# Fitting a helical minibinder to YceD

How does a small protein grip a surface that is both oily and acidic? This site on the large ribosomal RNA subunit accumulation protein YceD, from Alteromonadaceae, sets leucines and isoleucines beside aspartates and glutamates. A binder has to cover the nonpolar groups without cutting charged ones off from water or a partner.

The target sequence is: MQKVKMPIEIDPIKSAQKRSDYSGVYLLENLKRLNDITLDKSGVVDVELCCKVDEQGLTVLLVDAQTDVLITCERCGGEMPYHLTFSTVFTPESKKVDEDLVPAEYEIVAVDEFGLINLRDLVEDELILSLPNFPKHEIDDCLISQDAMSWGEIDEQVSTKPNPFDVLKKLKTQKD

The starting binder, 80 residues long, is: DEEEELEELIKEFKKRKNKSHGKQLLMMLLIFILKMRKLRRRMRRKKRKKNKDDEDDDEEEFEKLAKKFLEMLKKILKED

Structure prediction before any mutation:
Amino acid sequence: MQKVKMPIEIDPIKSAQKRSDYSGVYLLENLKRLNDITLDKSGVVDVELCCKVDEQGLTVLLVDAQTDVLITCERCGGEMPYHLTFSTVFTPESKKVDEDLVPAEYEIVAVDEFGLINLRDLVEDELILSLPNFPKHEIDDCLISQDAMSWGEIDEQVSTKPNPFDVLKKLKTQKD
Amino acid sequence: DEEEELEELIKEFKKRKNKSHGKQLLMMLLIFILKMRKLRRRMRRKKRKKNKDDEDDDEEEFEKLAKKFLEMLKKILKED
Repeated sequence: MQKVKMPIEIDPIKSAQKRSDYSGVYLLENLKRLNDITLDKSGVVDVELCCKVDEQGLTVLLVDAQTDVLITCERCGGEMPYHLTFSTVFTPESKKVDEDLVPAEYEIVAVDEFGLINLRDLVEDELILSLPNFPKHEIDDCLISQDAMSWGEIDEQVSTKPNPFDVLKKLKTQKD
Repeated sequence: DEEEELEELIKEFKKRKNKSHGKQLLMMLLIFILKMRKLRRRMRRKKRKKNKDDEDDDEEEFEKLAKKFLEMLKKILKED
């Protein structure tokens, strides 16, 4: 069965009122930010979108997506396939909605001057956030011994300074 | 401003994406940008639920982490 292309932009208010559902794909080749950090741009992202108004009266877009990407193992330099998947509830930003009353698990997203959201950009954002912070095979699988090296010898008795991966861990959202 | 600095870093890492570790560094920058956006929305919600005086401490910690991360990336970029 041929798969249908997902819309790039949607009107969230109108789609939720109609209870619109979409099932289709984005082409990986069109996700330029994700392509810059992966090794193969062939393939598709499978996307399911359910638009509705929740019991509080909020417009919600329930998005599920999945794809397989090829990324680099940072320990051995080899290629590793990696499955990306997310399930996220988005709600458009609105002046009429008190953000304190929006459930914490909803992601509030900006709406453009025409009342539209870019669904493809949101899906790409969530896929990027689903990537491992430091992609690597298990140490045993790579057969790379512990480094017997010292790098950046510091320093005199100075505490270990955080590396970029440690800072990224501190920036985790509640979904991570 | 900070967004212009991040855009310039993206350009620089894109030029290096085919070099050793270049894609990983770009990935970390993109994840950083997206996580920072989510964190700023979370701090807005915390501000509305709590006293505004607490807002100054949270913003200062947020800014320290962002500066530290950007400085680490710039150092790596220079050493490459």

All structures here are computed models, and all binding outcomes are predictions drawn from them rather than measurements. Each candidate is compared with the parent sequence, the best design up to that point.

## The middle of helix 2 and its surroundings

What does Leu34His do? The binder's Leu34, in helix 2, rests against the target's Asp125, Ile128 and Leu129. The mutation is predicted to weaken binding sharply, and no reliable complex emerges. A flat, polar imidazole is probably a poor substitute for an aliphatic side chain against Ile128 and Leu129.

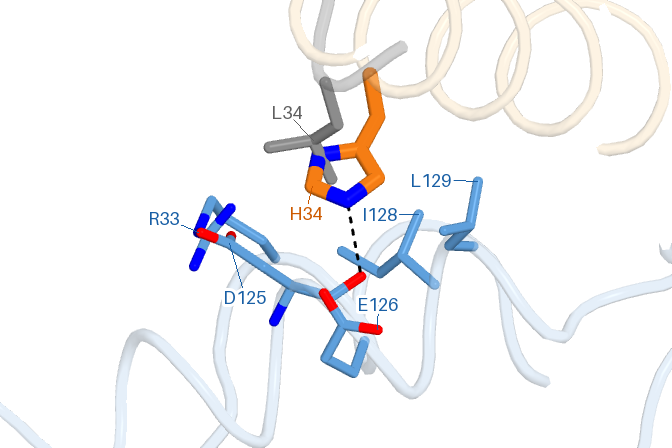
Leu34His near Asp125, Ile128 and Leu129, with the old side chain gray, the new one orange and target residues blue. Only one of the repeated predictions is pictured each time, with dashes for its possible hydrogen bonds; the text follows the consensus of the predictions, so the two can differ.

What about Phe32Tyr + Arg44Lys? Neither helix 2 residue touches the target consistently in the parent sequence. Predicted binding weakens greatly, and the binder's placement becomes uncertain. The contacts offer no explanation, and the two mutations cannot be judged separately.

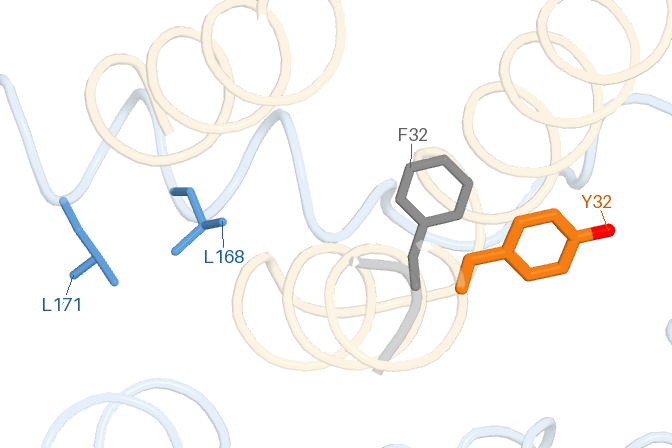
Phe32Tyr with the target's Leu168 and Leu171.

How does Lys23Glu fare? Early in helix 2, the binder's Lys23 hydrogen-bonds to the backbone of the target's Asp36 and Thr38 and lies against Ile37 and Leu39. This candidate is predicted to bind far more weakly, with no dependable pose. Glutamate cannot donate hydrogen bonds to backbone carbonyls as lysine can, and Asp36 probably repels it.

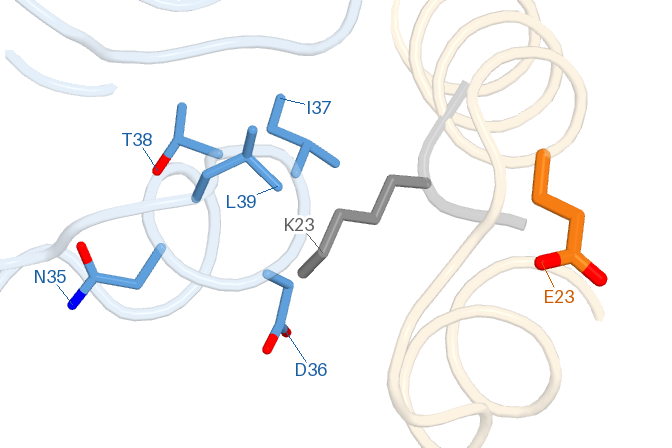
Lys23Glu, laid onto the parent's pose, with the target's Asp36, Ile37, Thr38 and Leu39.

What follows from Leu34Ile, an isomer swap at the position facing the target's Asp125, Ile128 and Leu129? It is predicted to strengthen binding, and it joins the parent sequence. Ile34 keeps the same neighbors, but the binder shifts. Its Ile31 now reaches the target's Leu129, and Phe62 and Leu65 in helix 3 reach Leu171 and Val167, while Lys17 no longer lies against Asp36. Branching closer to the backbone may let both helices settle more snugly.

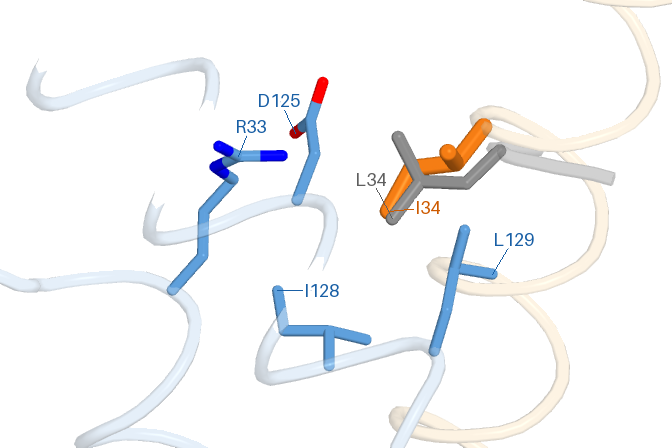
Leu34Ile with the target's Arg33, Asp125, Ile128 and Leu129.

## The basic stretch of helix 2 and other positions along it

What is the effect of Arg41Pro + Arg45His? The binder's Arg41 touches the target's Ile108 and hydrogen-bonds to its backbone. Arg45 forms a salt bridge and a backbone hydrogen bond with Glu99 and touches Val102 and Ile108. Binding is predicted to weaken severely, and the model finds no convincing arrangement. Proline tends to disrupt a helix, and histidine is short and mostly neutral, so either could be responsible.

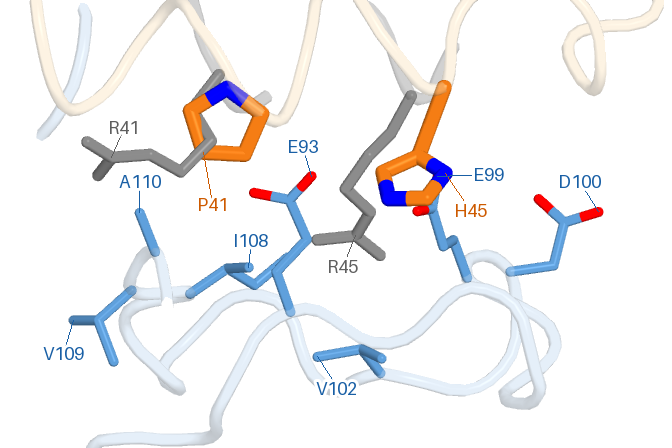
Arg41Pro + Arg45His, laid onto the parent's pose, with the target's Glu93, Glu99, Val102 and Ile108.

How does Lys35Arg + Lys38Arg compare? The binder's Lys35 touches the target's Leu129 and Lys172, while Lys38 touches Leu129 and forms salt bridges with Glu107 and Glu126. The pair is predicted to strengthen binding, and both mutations are carried forward. Arg35 keeps its neighbors, Arg38 keeps the salt bridges but leaves Leu129, and the binder's Leu65 loses Val167. Arginine's broad guanidinium group may engage the glutamates better, though neither mutation is tested alone.

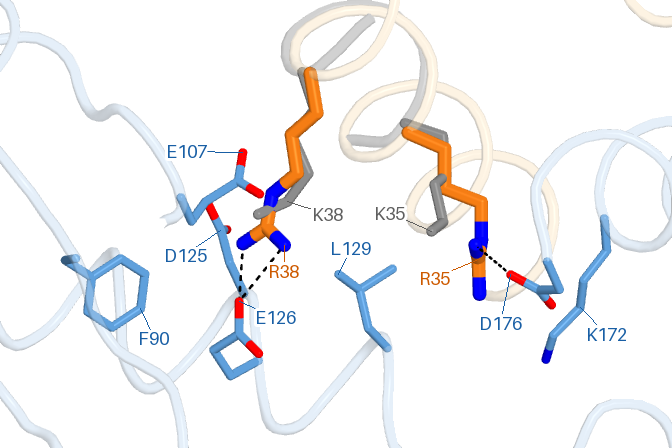
Lys35Arg + Lys38Arg with the target's Glu107, Glu126, Leu129 and Lys172.

What does Leu25Tyr do at a helix 2 position with no consistent target contact? Predicted binding strengthens, and Tyr25 enters the parent sequence. The tyrosine makes no lasting contact either, but the binder's Ile31, Arg35 and Leu65 gain contacts with the target's Leu168, Leu171 and Val167, respectively. The effect seems indirect, perhaps through how the binder's helices sit together.

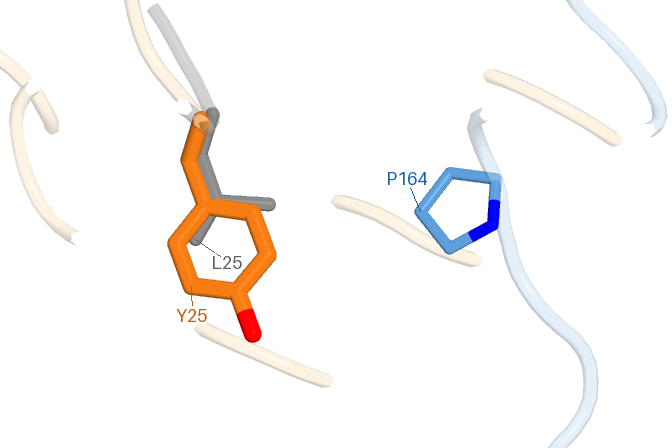
Leu25Tyr with the target's Pro164.

What happens with Ile34Leu + Lys49Arg? The binder's Ile34 sits on the target's Asp125, Ile128 and Leu129, and Lys49 forms salt bridges with Asp98 and Asp100. The candidate is predicted to weaken binding substantially. Leu34 has the same neighbors, but Arg49 has no stable partner and the pose moves. The binder's Met27 gains Pro135, while Arg35 and Leu39 leave Leu171 and Arg45 loses its salt bridge to Glu99. This fits the earlier preference for isoleucine, though the change at position 49 may contribute.

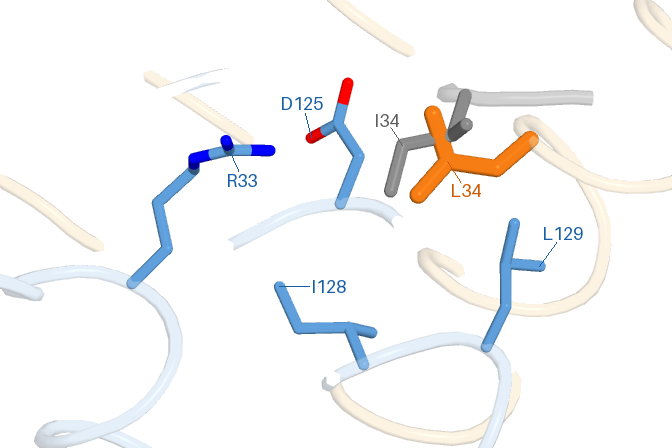
Ile34Leu with the target's Arg33, Asp125, Ile128 and Leu129.

## The loop, early helix 2 and helix 3

What comes of His21Met + Phe62Leu? The binder's His21, in the loop before helix 2, hydrogen-bonds to the target's Glu74, and Phe62 rests on Leu171. Predicted binding is essentially unchanged, so the parent sequence stays. Met21 lies against Phe134, and Leu62 only grazes Leu171. The binder's Met36 picks up Leu171, and Arg41 gains a salt bridge to Glu93, so gains may offset losses.

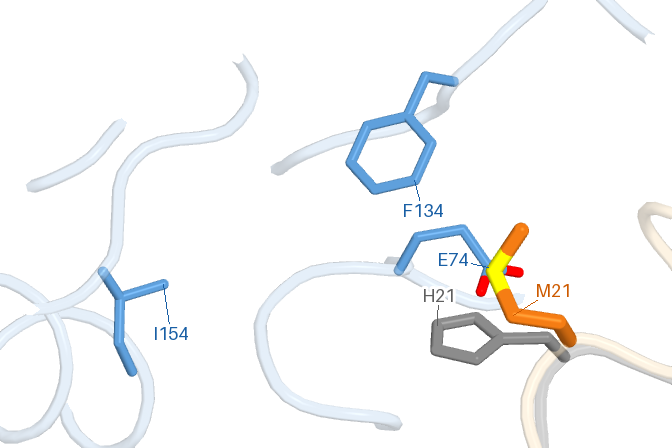
His21Met with the target's Glu74, Phe134 and Ile154.

And Gln24His + Leu30Asp? The binder's Gln24 touches the target's Glu74 and hydrogen-bonds to the backbone of Asn133, while Leu30 nestles among Arg33, Ile37 and Ile128. A large weakening of binding is predicted. His24 touches Glu74 and Phe134 without the hydrogen bond, and Asp30 retains only Ile128. The binder's Met27 and Ile31 gain contacts, but Met28, Phe32 and Arg35 lose interactions with the target's Leu168 or Leu171. A carboxylate in a nonpolar niche is the likelier cause, though it is not isolated.

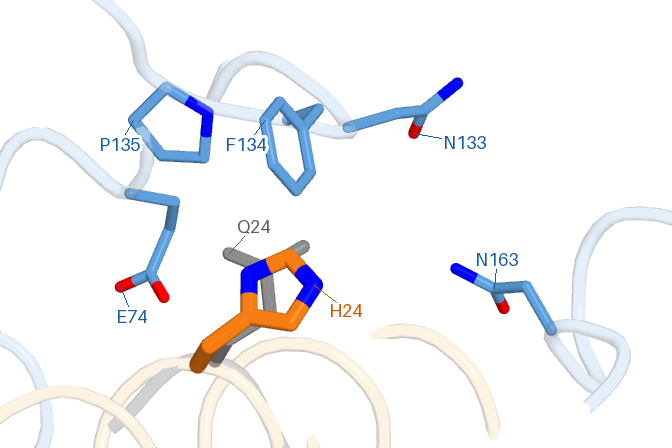
Gln24His with the target's Glu74, Asn133 and Phe134.

Where does Met27Gln + Arg41Lys lead? The binder's Met27 touches the target's Ile37, Leu131 and Asn133, and Arg41 hydrogen-bonds to the backbone of Ile108. Binding is predicted to stay about level, and neither mutation is kept. Gln27 still touches Ile37 and Leu131 and hydrogen-bonds to the backbone of Pro132, which may pay for its polarity. Lys41 preserves the bond to Ile108 and also leans on that residue.

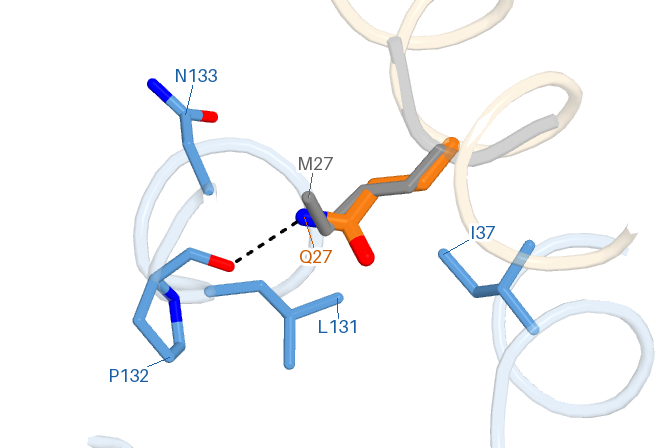
Met27Gln with the target's Ile37, Leu131, Pro132 and Asn133.

What does Ser20Pro do in the binder's loop, where the serine has no regular target partner? Predicted binding hardly moves, and the serine remains. Pro20 meets the target's Trp151 and the binder's His21 settles against Glu74, but Arg35 loses its hydrogen bond to the backbone of Leu168. A loop probably accommodates proline more easily than a helix does.

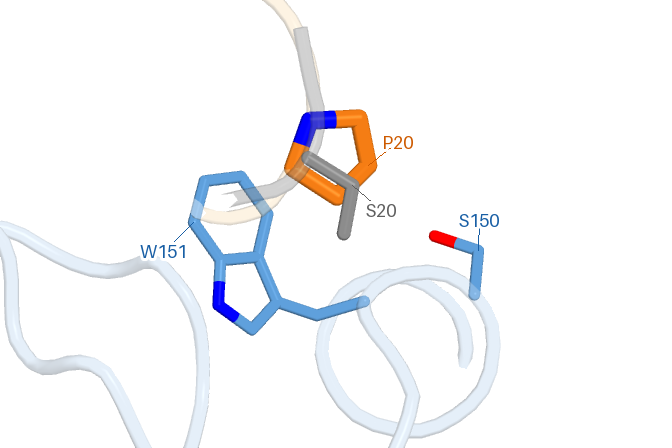
Ser20Pro with the target's Ser150 and Trp151.

How does Ile31Gln + Leu65Glu turn out? The binder's Ile31 touches the target's Ile128, Leu129 and Leu168, and Leu65 touches Val167, Lys170 and Leu171. No clear change in binding is predicted, and the parent sequence stands. Gln31 stays against Ile128 and Leu129 and hydrogen-bonds to the backbone of Ile128 and Leu131, while Glu65 keeps only Val167. The pose shifts, with the binder's Lys17, Arg35 and Arg42 gaining contacts as Met28 and Leu30 lose some. The new hydrogen bonds may compensate for lost nonpolar contact.

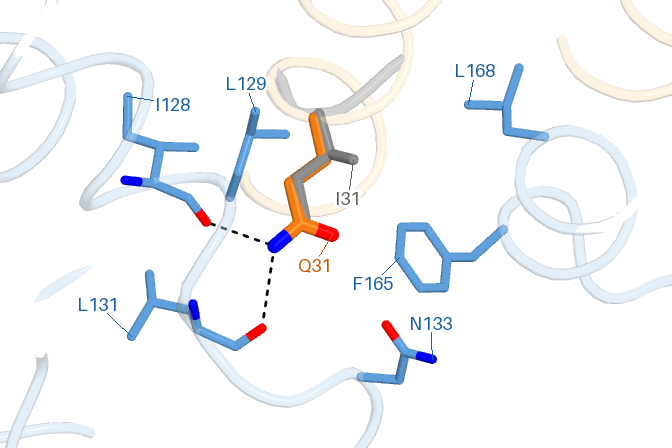
Ile31Gln with the target's Ile128, Leu129, Leu131 and Leu168.

What about Gln24Ile, at the binder residue that touches the target's Glu74 and bonds to the backbone of Asn133? It leaves predicted binding much as it is and is not adopted. Ile24 lies against Glu74 and Phe134, while the binder's Lys23 loses its backbone bond to Asp36 and Arg35 loses Leu171. The Asn133 hydrogen bond appears dispensable, which adds to the suspicion on Leu30Asp in the earlier pair.

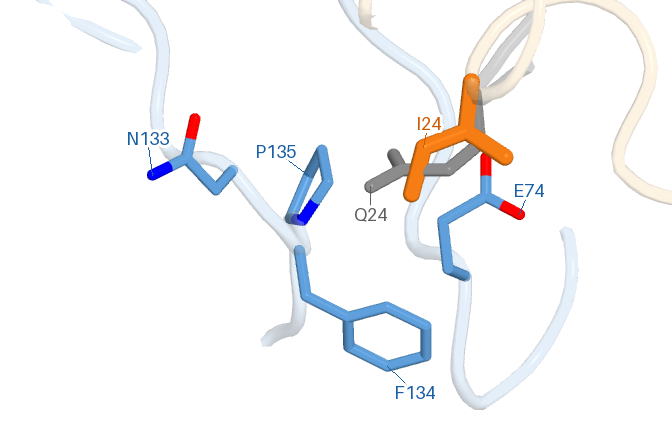
Gln24Ile with the target's Glu74, Asn133 and Phe134.

## Nonpolar side chains along helix 2

What results from Leu26Ile + Phe32Tyr? The binder's Leu26 touches the target's Asp36 and Ile37, and Phe32 now rests on Leu171. This pair is predicted to weaken binding greatly. Ile26 keeps only Ile37, and Tyr32 still touches Leu171. The binder's Ile31 gains Lys172, but Arg35 loses its hold on Leu168, Leu171 and Lys172. Both candidates containing Phe32Tyr fall steeply, so the added hydroxyl may be unwelcome, although each carries a second mutation.

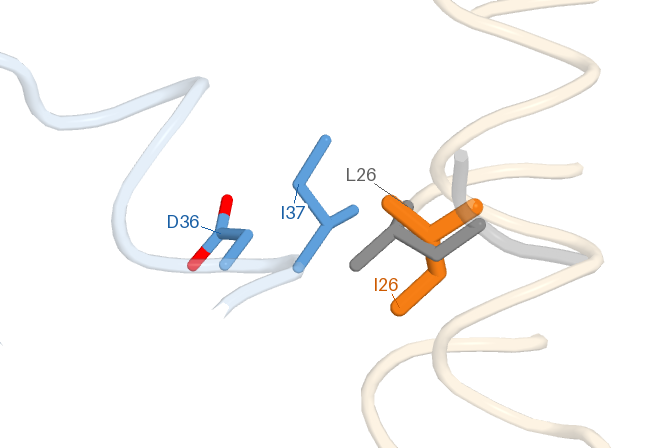
Leu26Ile with the target's Asp36 and Ile37.

How does His21Met + Leu30Tyr behave? The binder's His21 hydrogen-bonds to the target's Glu74, and Leu30 sits among Arg33, Ile37 and Ile128. Predicted binding is comparable to that of the parent sequence, which is retained. Met21 only brushes Glu74, Tyr30 keeps leucine's neighbors and adds a hydrogen bond to Asp36, and the binder's Arg41 pairs with Glu93. Unlike aspartate, tyrosine offers a broad nonpolar surface, which probably suits this niche.

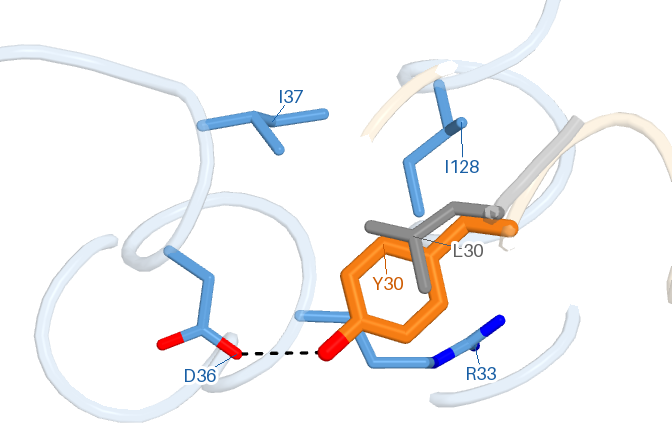
Leu30Tyr with the target's Arg33, Asp36, Ile37 and Ile128.

What does Leu39Ala do, given that the binder's Leu39 touches the target's Leu171, Lys172 and Thr173? Binding is predicted to hold roughly steady, and the leucine stays. Ala39 makes only a glancing contact with Thr173, suggesting that the larger side chain contributes little here.

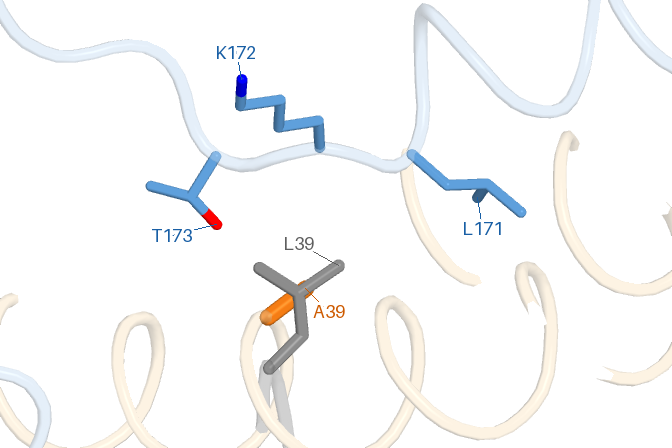
Leu39Ala with the target's Leu171, Lys172 and Thr173.

## The interface as a whole

The best design carries Leu25Tyr + Leu34Ile + Lys35Arg + Lys38Arg. It is predicted to bind far more strongly than the starting binder, and its interface is modeled with confidence.

Its sequence is: DEEEELEELIKEFKKRKNKSHGKQYLMMLLIFIIRMRRLRRRMRRKKRKKNKDDEDDDEEEFEKLAKKFLEMLKKILKED

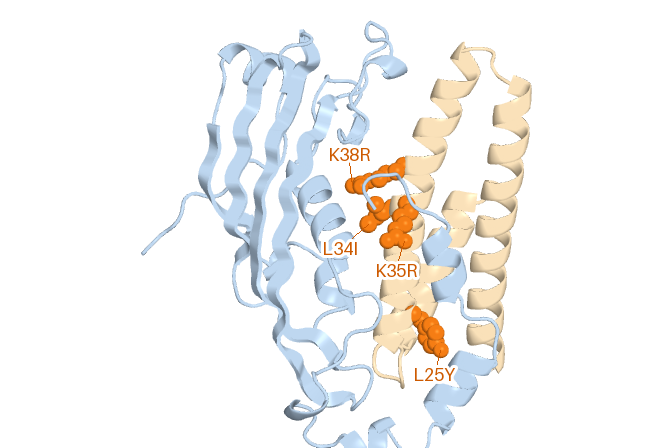
The final complex, with the target pale blue, the binder pale orange and the side chains that differ from the start as orange spheres.

The predictions favor a largely nonpolar face on helix 2, laid across the target's Ile37, Ile128 and Leu129. Binder position 34 prefers isoleucine to leucine or histidine, and position 30 appears to need a sizable nonpolar surface, from leucine or tyrosine. Glutamine seems acceptable at 27 and 31, where it finds backbone partners. Binder Met28, Phe32 and helix 3 cover the target's stretch from Pro164 to Leu171, and Tyr25 seems to help indirectly.

Around this core, the models favor positive side chains on the binder: Lys23 at the backbone of the target's Asp36, the Arg35 and Arg38 pair near Leu168 and Glu107, arginine or lysine at 41 by Ile108, and Arg45 and Lys49 toward Glu99 and Asp100. Binder positions 20, 21, 24, 39, 62 and 65 tolerate the substitutions tried, without predicted gain.

The clearest things to avoid are glutamate at 23 and histidine at 34. On the weaker evidence of paired mutations, the predictions also disfavor aspartate at 30, tyrosine at 32, and proline at 41 together with histidine at 45.